Interviewer: The site is a mostly helical surface where acidic side chains lie among aromatic and basic ones, so a binder must satisfy charges while covering greasy patches. The target is a TetR/AcrR family transcriptional regulator from Alphaproteobacteria: MNVHSTCMPPTIVPPQGQPKRGVETRMSIAPQHEPCTRERVVEAARQLFASRGFHQTAMSDLAETAGVSVGAIYRLFKGKAEIIQFIVESDSQLRISEIQTLADQVRSRSLPIRAALTQMMVLSLSEKNEALSFEILAEAHRNDAVACTITDMCRHFRGAFRCLAEAVNPQLTALQLDAAEELLLACAFGLGHRNLSAPRLGIADTTESAAQMIYAALNLQVSDPPTAGA

The starting binder is a nanobody: QVQLQESGGGSVQPGGSLTLSCAASGYTFSRYGMGWFRQAPGKENEGVAAITSSGLITTYADSVKGRFTISRDNAKDTVYLRMNSLKPEDTAIYYCASGPVFDLRDPRADYWGQGTQVTVSS

Modelled complex:
Amino acid sequence: MNVHSTCMPPTIVPPQGQPKRGVETRMSIAPQHEPCTRERVVEAARQLFASRGFHQTAMSDLAETAGVSVGAIYRLFKGKAEIIQFIVESDSQLRISEIQTLADQVRSRSLPIRAALTQMMVLSLSEKNEALSFEILAEAHRNDAVACTITDMCRHFRGAFRCLAEAVNPQLTALQLDAAEELLLACAFGLGHRNLSAPRLGIADTTESAAQMIYAALNLQVSDPPTAGA
Amino acid sequence: QVQLQESGGGSVQPGGSLTLSCAASGYTFSRYGMGWFRQAPGKENEGVAAITSSGLITTYADSVKGRFTISRDNAKDTVYLRMNSLKPEDTAIYYCASGPVFDLRDPRADYWGQGTQVTVSS
């Protein structure tokens, strides 16, 4: 998915300048565009699959919520499963790119390691997609095409996490990098699905604490003590 | 044993067209994104186009946007690169790769083909 980021910075304040109140600068955030049919269908699917469930949502429900005809949906997607595949691929593509950028920034020393790990944890927290994620994962167990899409995206997540771990500690061995992939994937998944667990910590404390623990784990040098009585 | 076999390369005049194919075998093709990379003489490997495992999302290098089209047929385990409006700058060995998804700046892939030569000369 090509995310044309209409997600503009909320306010751009020129350095030293006195911005006019209410004036959005320039920088020019690209103008907001009207959602195309695909975007409207995908947004309707995010809402309805999360709130009603994948199997309980008919194509006509999607059409009504998206404000398009059922035929318009079928011109874009062969069925509900392809909408899920598109959601998984597009959301993953954005997140993988963000993780790879963090790895590059650590490697170039333009971002401190602790800040990069904190930001990676922030990216892992989700405000709206936990219920959708559970619906998608459940469907993957019953639909090989969805499972294939998830497997492909996970392969790329593992690669991005490996790049980040290697940037954090270039001395990690291949076996340690394999373990780091598992650790980072588990942390990202767990934090992204934590809401029903009644978490005790707010987002900021959670992401900072997790980043600290991950940093320690990636730099851990552990040797067993010698066997006593030898 | 995983194999990626490119075909369809050759020589063409500027402005001409070629379609490359890459047949895959020995693994579950539908579980992998695919990409095309190229290496011109004396240049580093450059990502050209990528396509997700479902075929729903494609990505192109700026230098080829509007001229090249990547597609896949998961029933035939084959990925294609249709190249139109070819320029001398497109002259390179083109490689099919399995594993790339969308970041053409990252040339890492699980499997690579042996390459096929494309030459664009007047």

How should we read what follows?

Designer: Every structure and binding effect here is a model's prediction, not an experimental finding. Numbering runs sequentially along each chain, with no antibody scheme.

Interviewer: Is T52I+I57V, in CDR2, predicted to be a stronger or weaker binder than the start?

Designer: Much weaker, by prediction, with no reliable pose. Binder Thr52 hydrogen-bonds to target Glu89, which isoleucine's side chain cannot do. Valine also shortens binder Ile57, which lies against target Phe86, Glu89 and Ser90. Either change could be responsible.

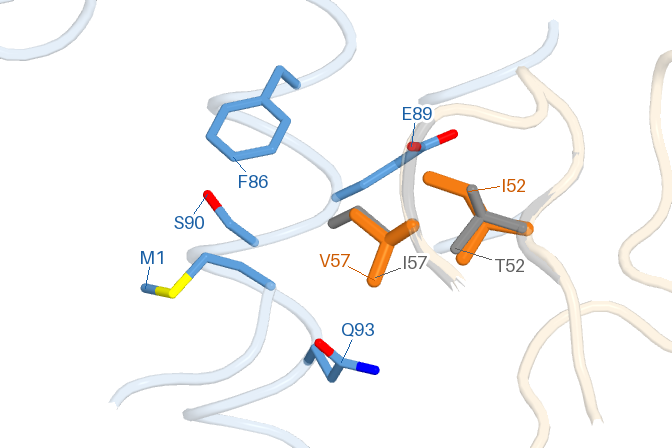
T52I+I57V on the earlier pose near target Phe86, Glu89 and Ser90, with old side chains gray, new ones orange and target residues blue. These views use one predicted model apiece and draw its polar contacts as dashes; only those that persist from model to model count as bonds in the text.

Interviewer: How does S53G+L56K+D110T compare with the running best?

Designer: It is predicted to bind far more weakly and finds no convincing placement. Glycine removes the hydroxyl that binder Ser53 offers target Asp152, and lysine puts a charge where binder Leu56 meets target Phe86. Binder Asp110, in CDR3, only grazes target Arg155.

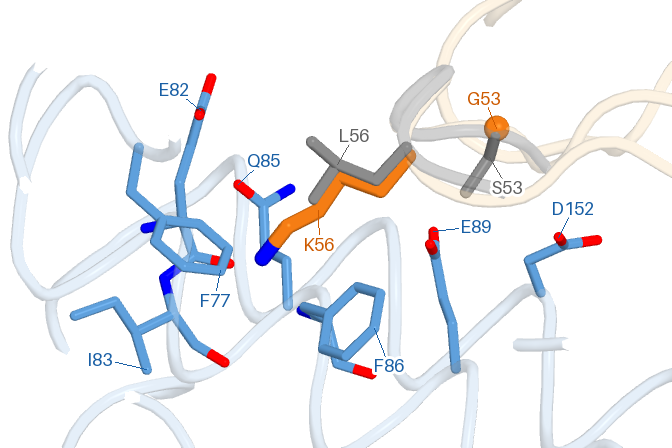
S53G and L56K on the earlier pose, near target Phe86 and Asp152.

Interviewer: True or false: G33T+L56F+P100S, spanning all three CDRs, is predicted to bind less well.

Designer: False; predicted binding improves, making it the running best. Binder Thr33 keeps glycine's backbone hydrogen bond to target Asp152, adds another through its hydroxyl and touches target His156. Binder Phe56 reaches target Phe77, and binder Ser100 rests against target Arg155 and His156, where proline made little contact. The pose shifts too, so no single mutation gets the credit.

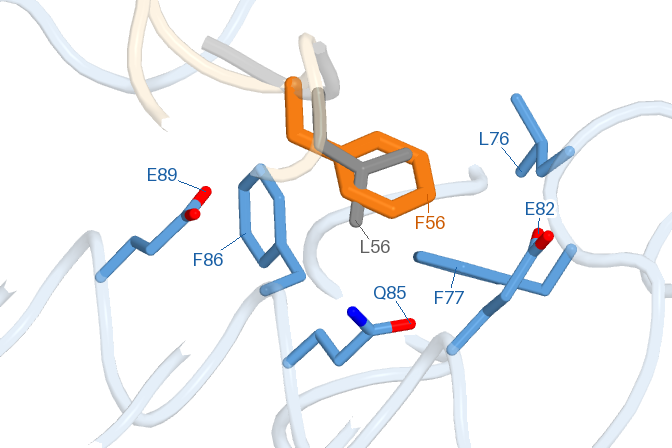
L56F beside target Phe77, Glu82 and Phe86.

Interviewer: Would R31L+S53T be expected to raise or lower binding?

Designer: It is predicted to lower it sharply; no dependable pose emerges. Leucine cannot keep the salt bridge from binder Arg31, in CDR1, to target Asp144. Threonine retains a hydroxyl at binder position 53, but its methyl may crowd target Glu89 and Asp152.

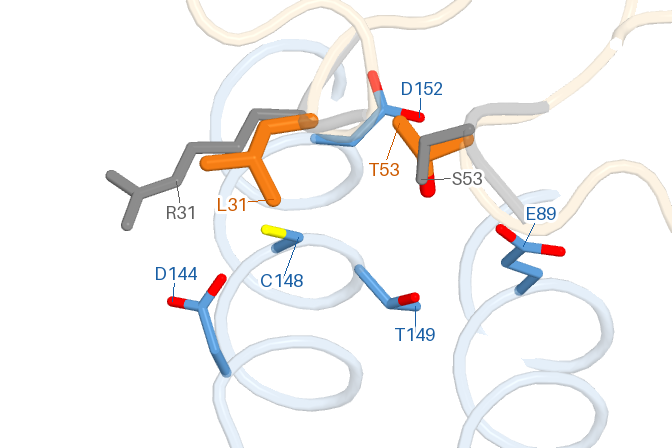
R31L+S53T on the earlier pose, near target Glu89, Asp144 and Asp152.

Interviewer: Is S53K+I57V modelled as stronger or weaker?

Designer: Far weaker in the model, with its placement uncertain. Lysine might seem suited to the target's acids, but it probably cannot reproduce binder Ser53's short hydrogen bonds to them. Trimming binder Ile57 may contribute too.

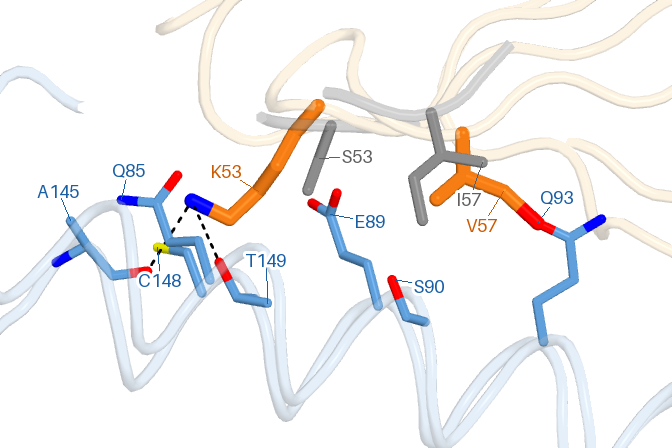
S53K+I57V near target Gln85, Glu89 and Ser90.

Interviewer: Describe how R31D+G99N+V101Q is predicted to bind.

Designer: Much more weakly, the model predicts. Binder Asp31 still touches target Cys148 but loses arginine's bonds to target Asp144 and Arg155. In CDR3, Asn99 makes as little contact as glycine, while Gln101 bonds to target His156 by side chain rather than backbone. The pose moves, and binder Ser53 lets go of target Asp152.

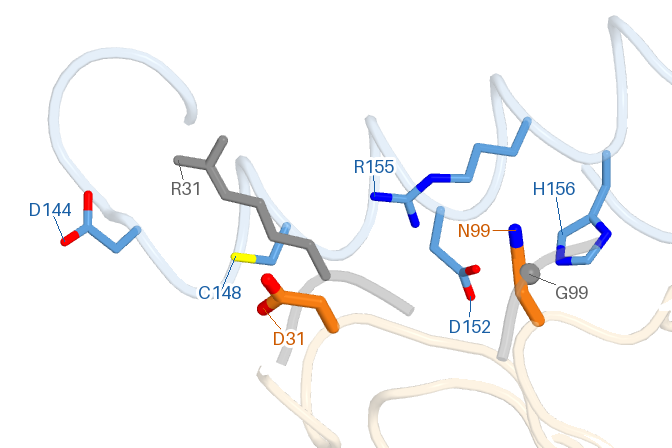
R31D and G99N near target Asp144, Cys148 and Arg155.

Interviewer: True or false: S53A alone is expected to bind less well.

Designer: True; its predicted binding is weaker. Without its hydroxyl, binder residue 53 loses its hydrogen bonds to target Glu89 and Asp152. The pose shifts, and new contacts from binder Arg105 evidently do not compensate. This isolates the serine's value.

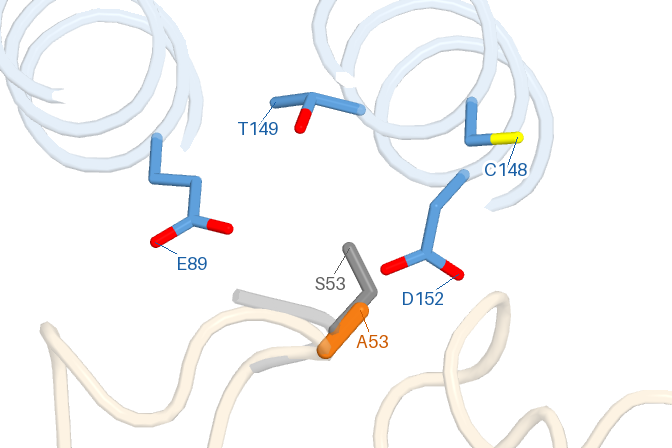
S53A near target Glu89 and Asp152.

Interviewer: Is T52I+D106E predicted to raise or lower binding?

Designer: It is expected to lower it greatly, leaving no trustworthy pose. Binder Asp106, in CDR3, only brushes target Cys163, so I suspect the lost hydrogen bond between binder Thr52 and target Glu89, though that change is not isolated.

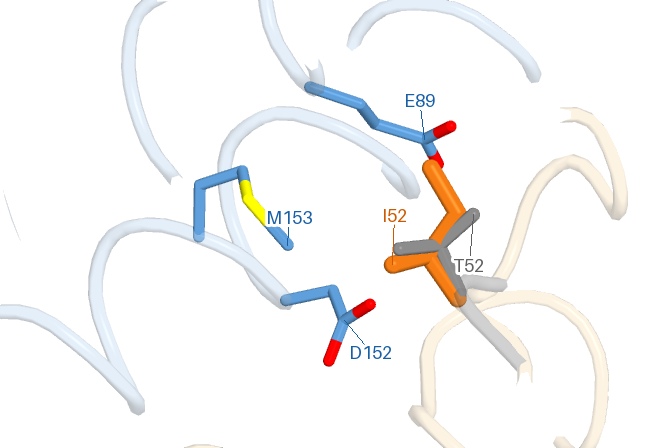
T52I on the earlier pose, near target Glu89, Asp152 and Met153.

Interviewer: Is the T33S mutant computed to be stronger or weaker?

Designer: Stronger by prediction, so it becomes the running best. Binder Ser33 keeps both hydrogen bonds to target Asp152 while giving up threonine's contact with target His156. Shedding the methyl may let CDR1 settle better: the pose adjusts, and binder Arg31 gains a hydrogen bond to target Thr151.

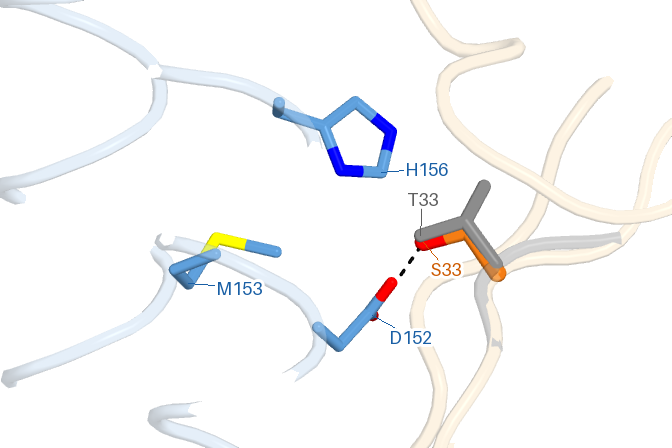
T33S near target Asp152 and His156, with the old binder laid onto the new pose.

Interviewer: How does D110E compare?

Designer: Its predicted binding is about the same, so Asp110 stays. Either acid at this binder position forms a salt bridge with target Arg155, and a shift in pose seems to absorb the extra length.

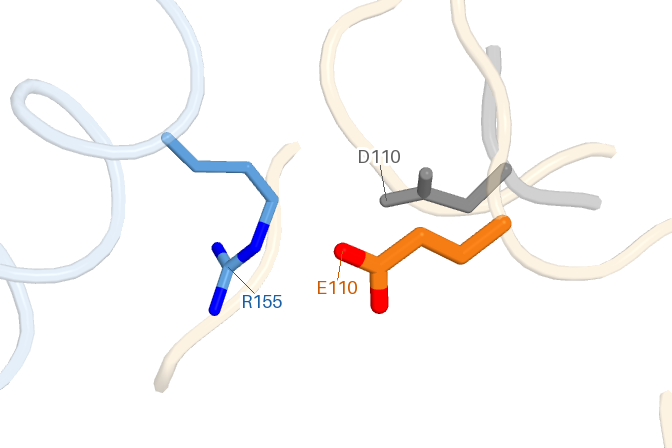
D110E beside target Arg155.

Interviewer: True or false: S33K+S54N is predicted to bind less well.

Designer: True, and the predicted loss is large, with no settled pose. Lysine removes the hydroxyl that binder Ser33 presents to target Asp152. Asparagine replaces Ser54 in CDR2, which holds target Glu89 through both backbone and side chain.

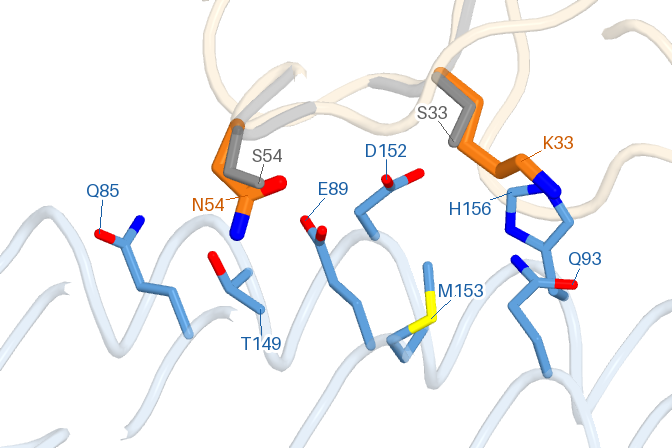
S33K+S54N on the earlier pose, near target Glu89, Asp152 and His156.

Interviewer: Would S54N by itself be expected to raise or lower binding?

Designer: The prediction is a steep drop; again the model cannot place the binder reliably. Asparagine can donate hydrogen bonds, but its larger amide probably misses serine's geometry at target Glu89. Since this mutation suffices, the preceding mutant says little about lysine at binder position 33.

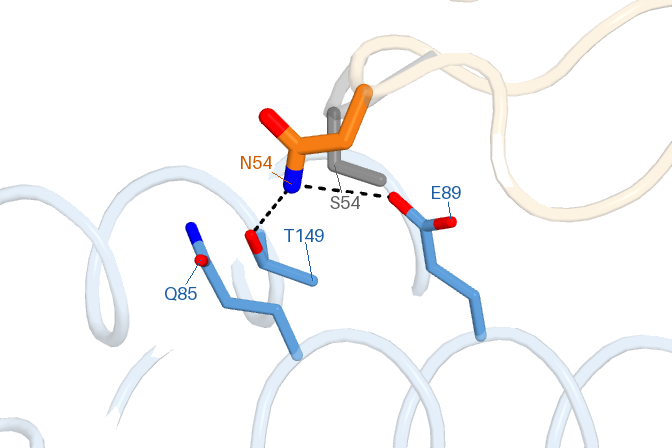
S54N near target Gln85, Glu89 and Thr149.

Interviewer: Is R31Q+Y32D+I57Y modelled as stronger or weaker?

Designer: Predicted to be far weaker, without a credible pose. Glutamine lacks the charge that pairs with target Asp144, aspartate removes the ring that binder Tyr32 lays against target Arg155, and tyrosine adds bulk beside target Glu89 and Ser90. Their effects cannot be separated.

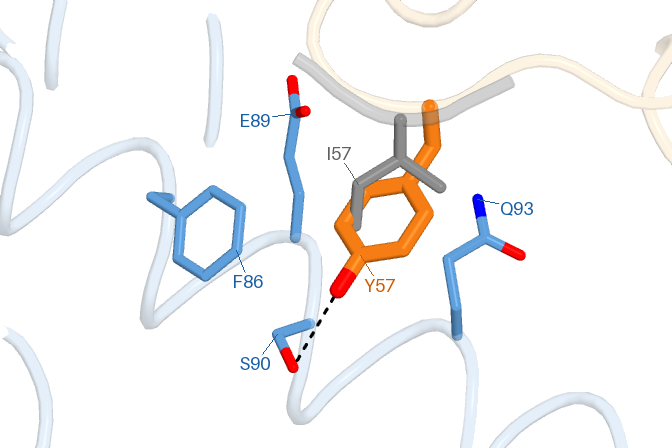
I57Y near target Phe86, Glu89, Ser90 and Gln93.

Interviewer: Describe how F56L+D106P is expected to bind.

Designer: More tightly in the model, and both mutations carry forward. Binder Leu56 gives up target Phe77 but still covers Glu82, Gln85 and Phe86. Binder Pro106 has no lasting target contact, yet may reshape CDR3. There, Phe102 gains a backbone hydrogen bond to target His156, and Arg108 bonds to target Gln100, giving up both a salt bridge with target Glu166 and a like-charge encounter with target Arg162. Either mutation could drive the gain.

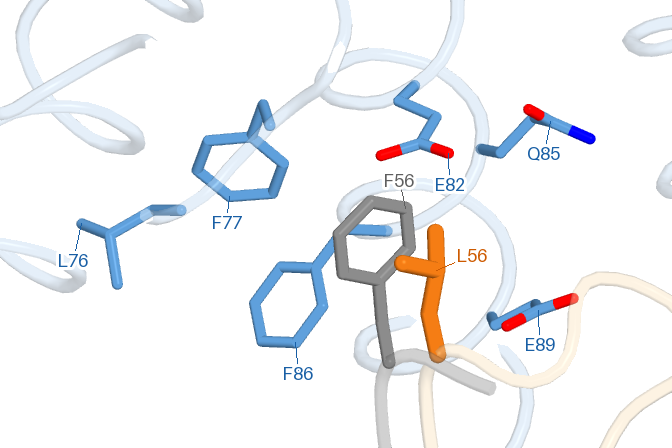
F56L beside target Phe77, Glu82, Gln85 and Phe86.

Interviewer: True or false: R31H+R105Y is predicted to bind less well.

Designer: True, according to the prediction. Binder His31 keeps its contact with target Cys148 and backbone bond to target Arg155, but loses target Asp144 and Thr151. In CDR3, Tyr105 touches target Pro14, abandoning arginine's contact with target Gln100 and salt bridge to target Asp104. Losing two charge pairs plausibly explains the drop.

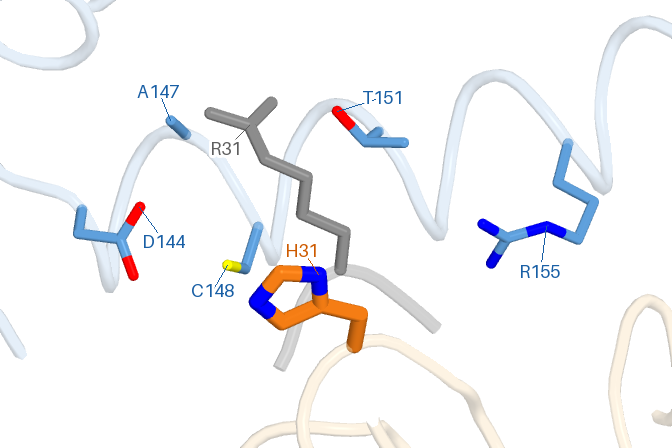
R31H near target Asp144, Cys148, Thr151 and Arg155.

Interviewer: Would S30A+R108L be expected to raise or lower binding?

Designer: Neither; predicted binding barely moves, and the running best stands. Binder residue 30, in CDR1, only skims target Cys148 either way. Binder Leu108 keeps arginine's contact with target Gly159 and swaps the hydrogen bond to target Gln100 for packing against target Cys163, apparently an even trade.

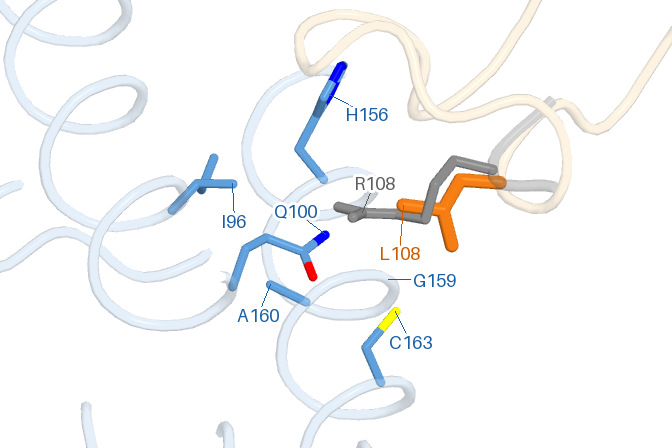
R108L near target Gln100, Gly159 and Cys163.

Interviewer: Is the Y32K mutant computed to be stronger or weaker?

Designer: Much weaker, the model predicts. Binder Lys32 still lies against target Arg155, but sets a positive charge where a neutral ring was. Repulsion probably unsettles its neighbours: binder Arg31 loses hydrogen bonds to target Thr151 and Arg155, and binder Ser53 loses its backbone bond to target Asp152.

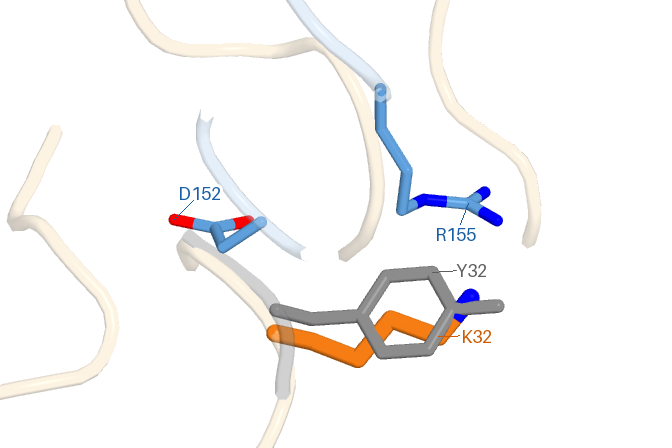
Y32K near target Asp152 and Arg155.

Interviewer: Which design is best overall?

Designer: The one reached with F56L+D106P, which differs from the start by G33S+P100S+D106P. It is predicted to bind far better than the start, with a confidently modelled interface: QVQLQESGGGSVQPGGSLTLSCAASGYTFSRYSMGWFRQAPGKENEGVAAITSSGLITTYADSVKGRFTISRDNAKDTVYLRMNSLKPEDTAIYYCASGSVFDLRPPRADYWGQGTQVTVSS

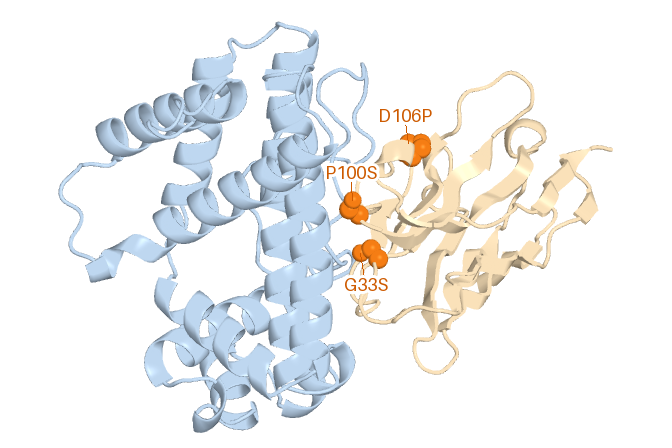
The final complex, with the target pale blue, the binder pale orange and side chains that differ from the start as orange spheres.

Interviewer: What does this target want from a binder?

Designer: The predictions favor small hydroxyl side chains facing its central acids: binder Ser33 and Ser53 for target Asp152, and binder Thr52 and Ser54 for target Glu89. Around these, they favor binder Arg31 and Arg105 paired with target Asp144 and Asp104, and binder Tyr32 against target Arg155. Binder Leu56 and Ile57 provide hydrophobic cover for target Phe86, while binder Ser100, Val101 and Phe102 sit close to target His156, the latter two bonding through their backbones.

Binder positions 30, 108 and 110 appear tolerant of the changes in the mutants that scarcely altered predicted binding. The predictions argue most directly against removing the hydroxyl at binder position 53, putting asparagine at 54, or placing a positive charge at 32. Replacing binder Arg31, Thr52 or Ile57 also looks risky, though those mutations always come with others.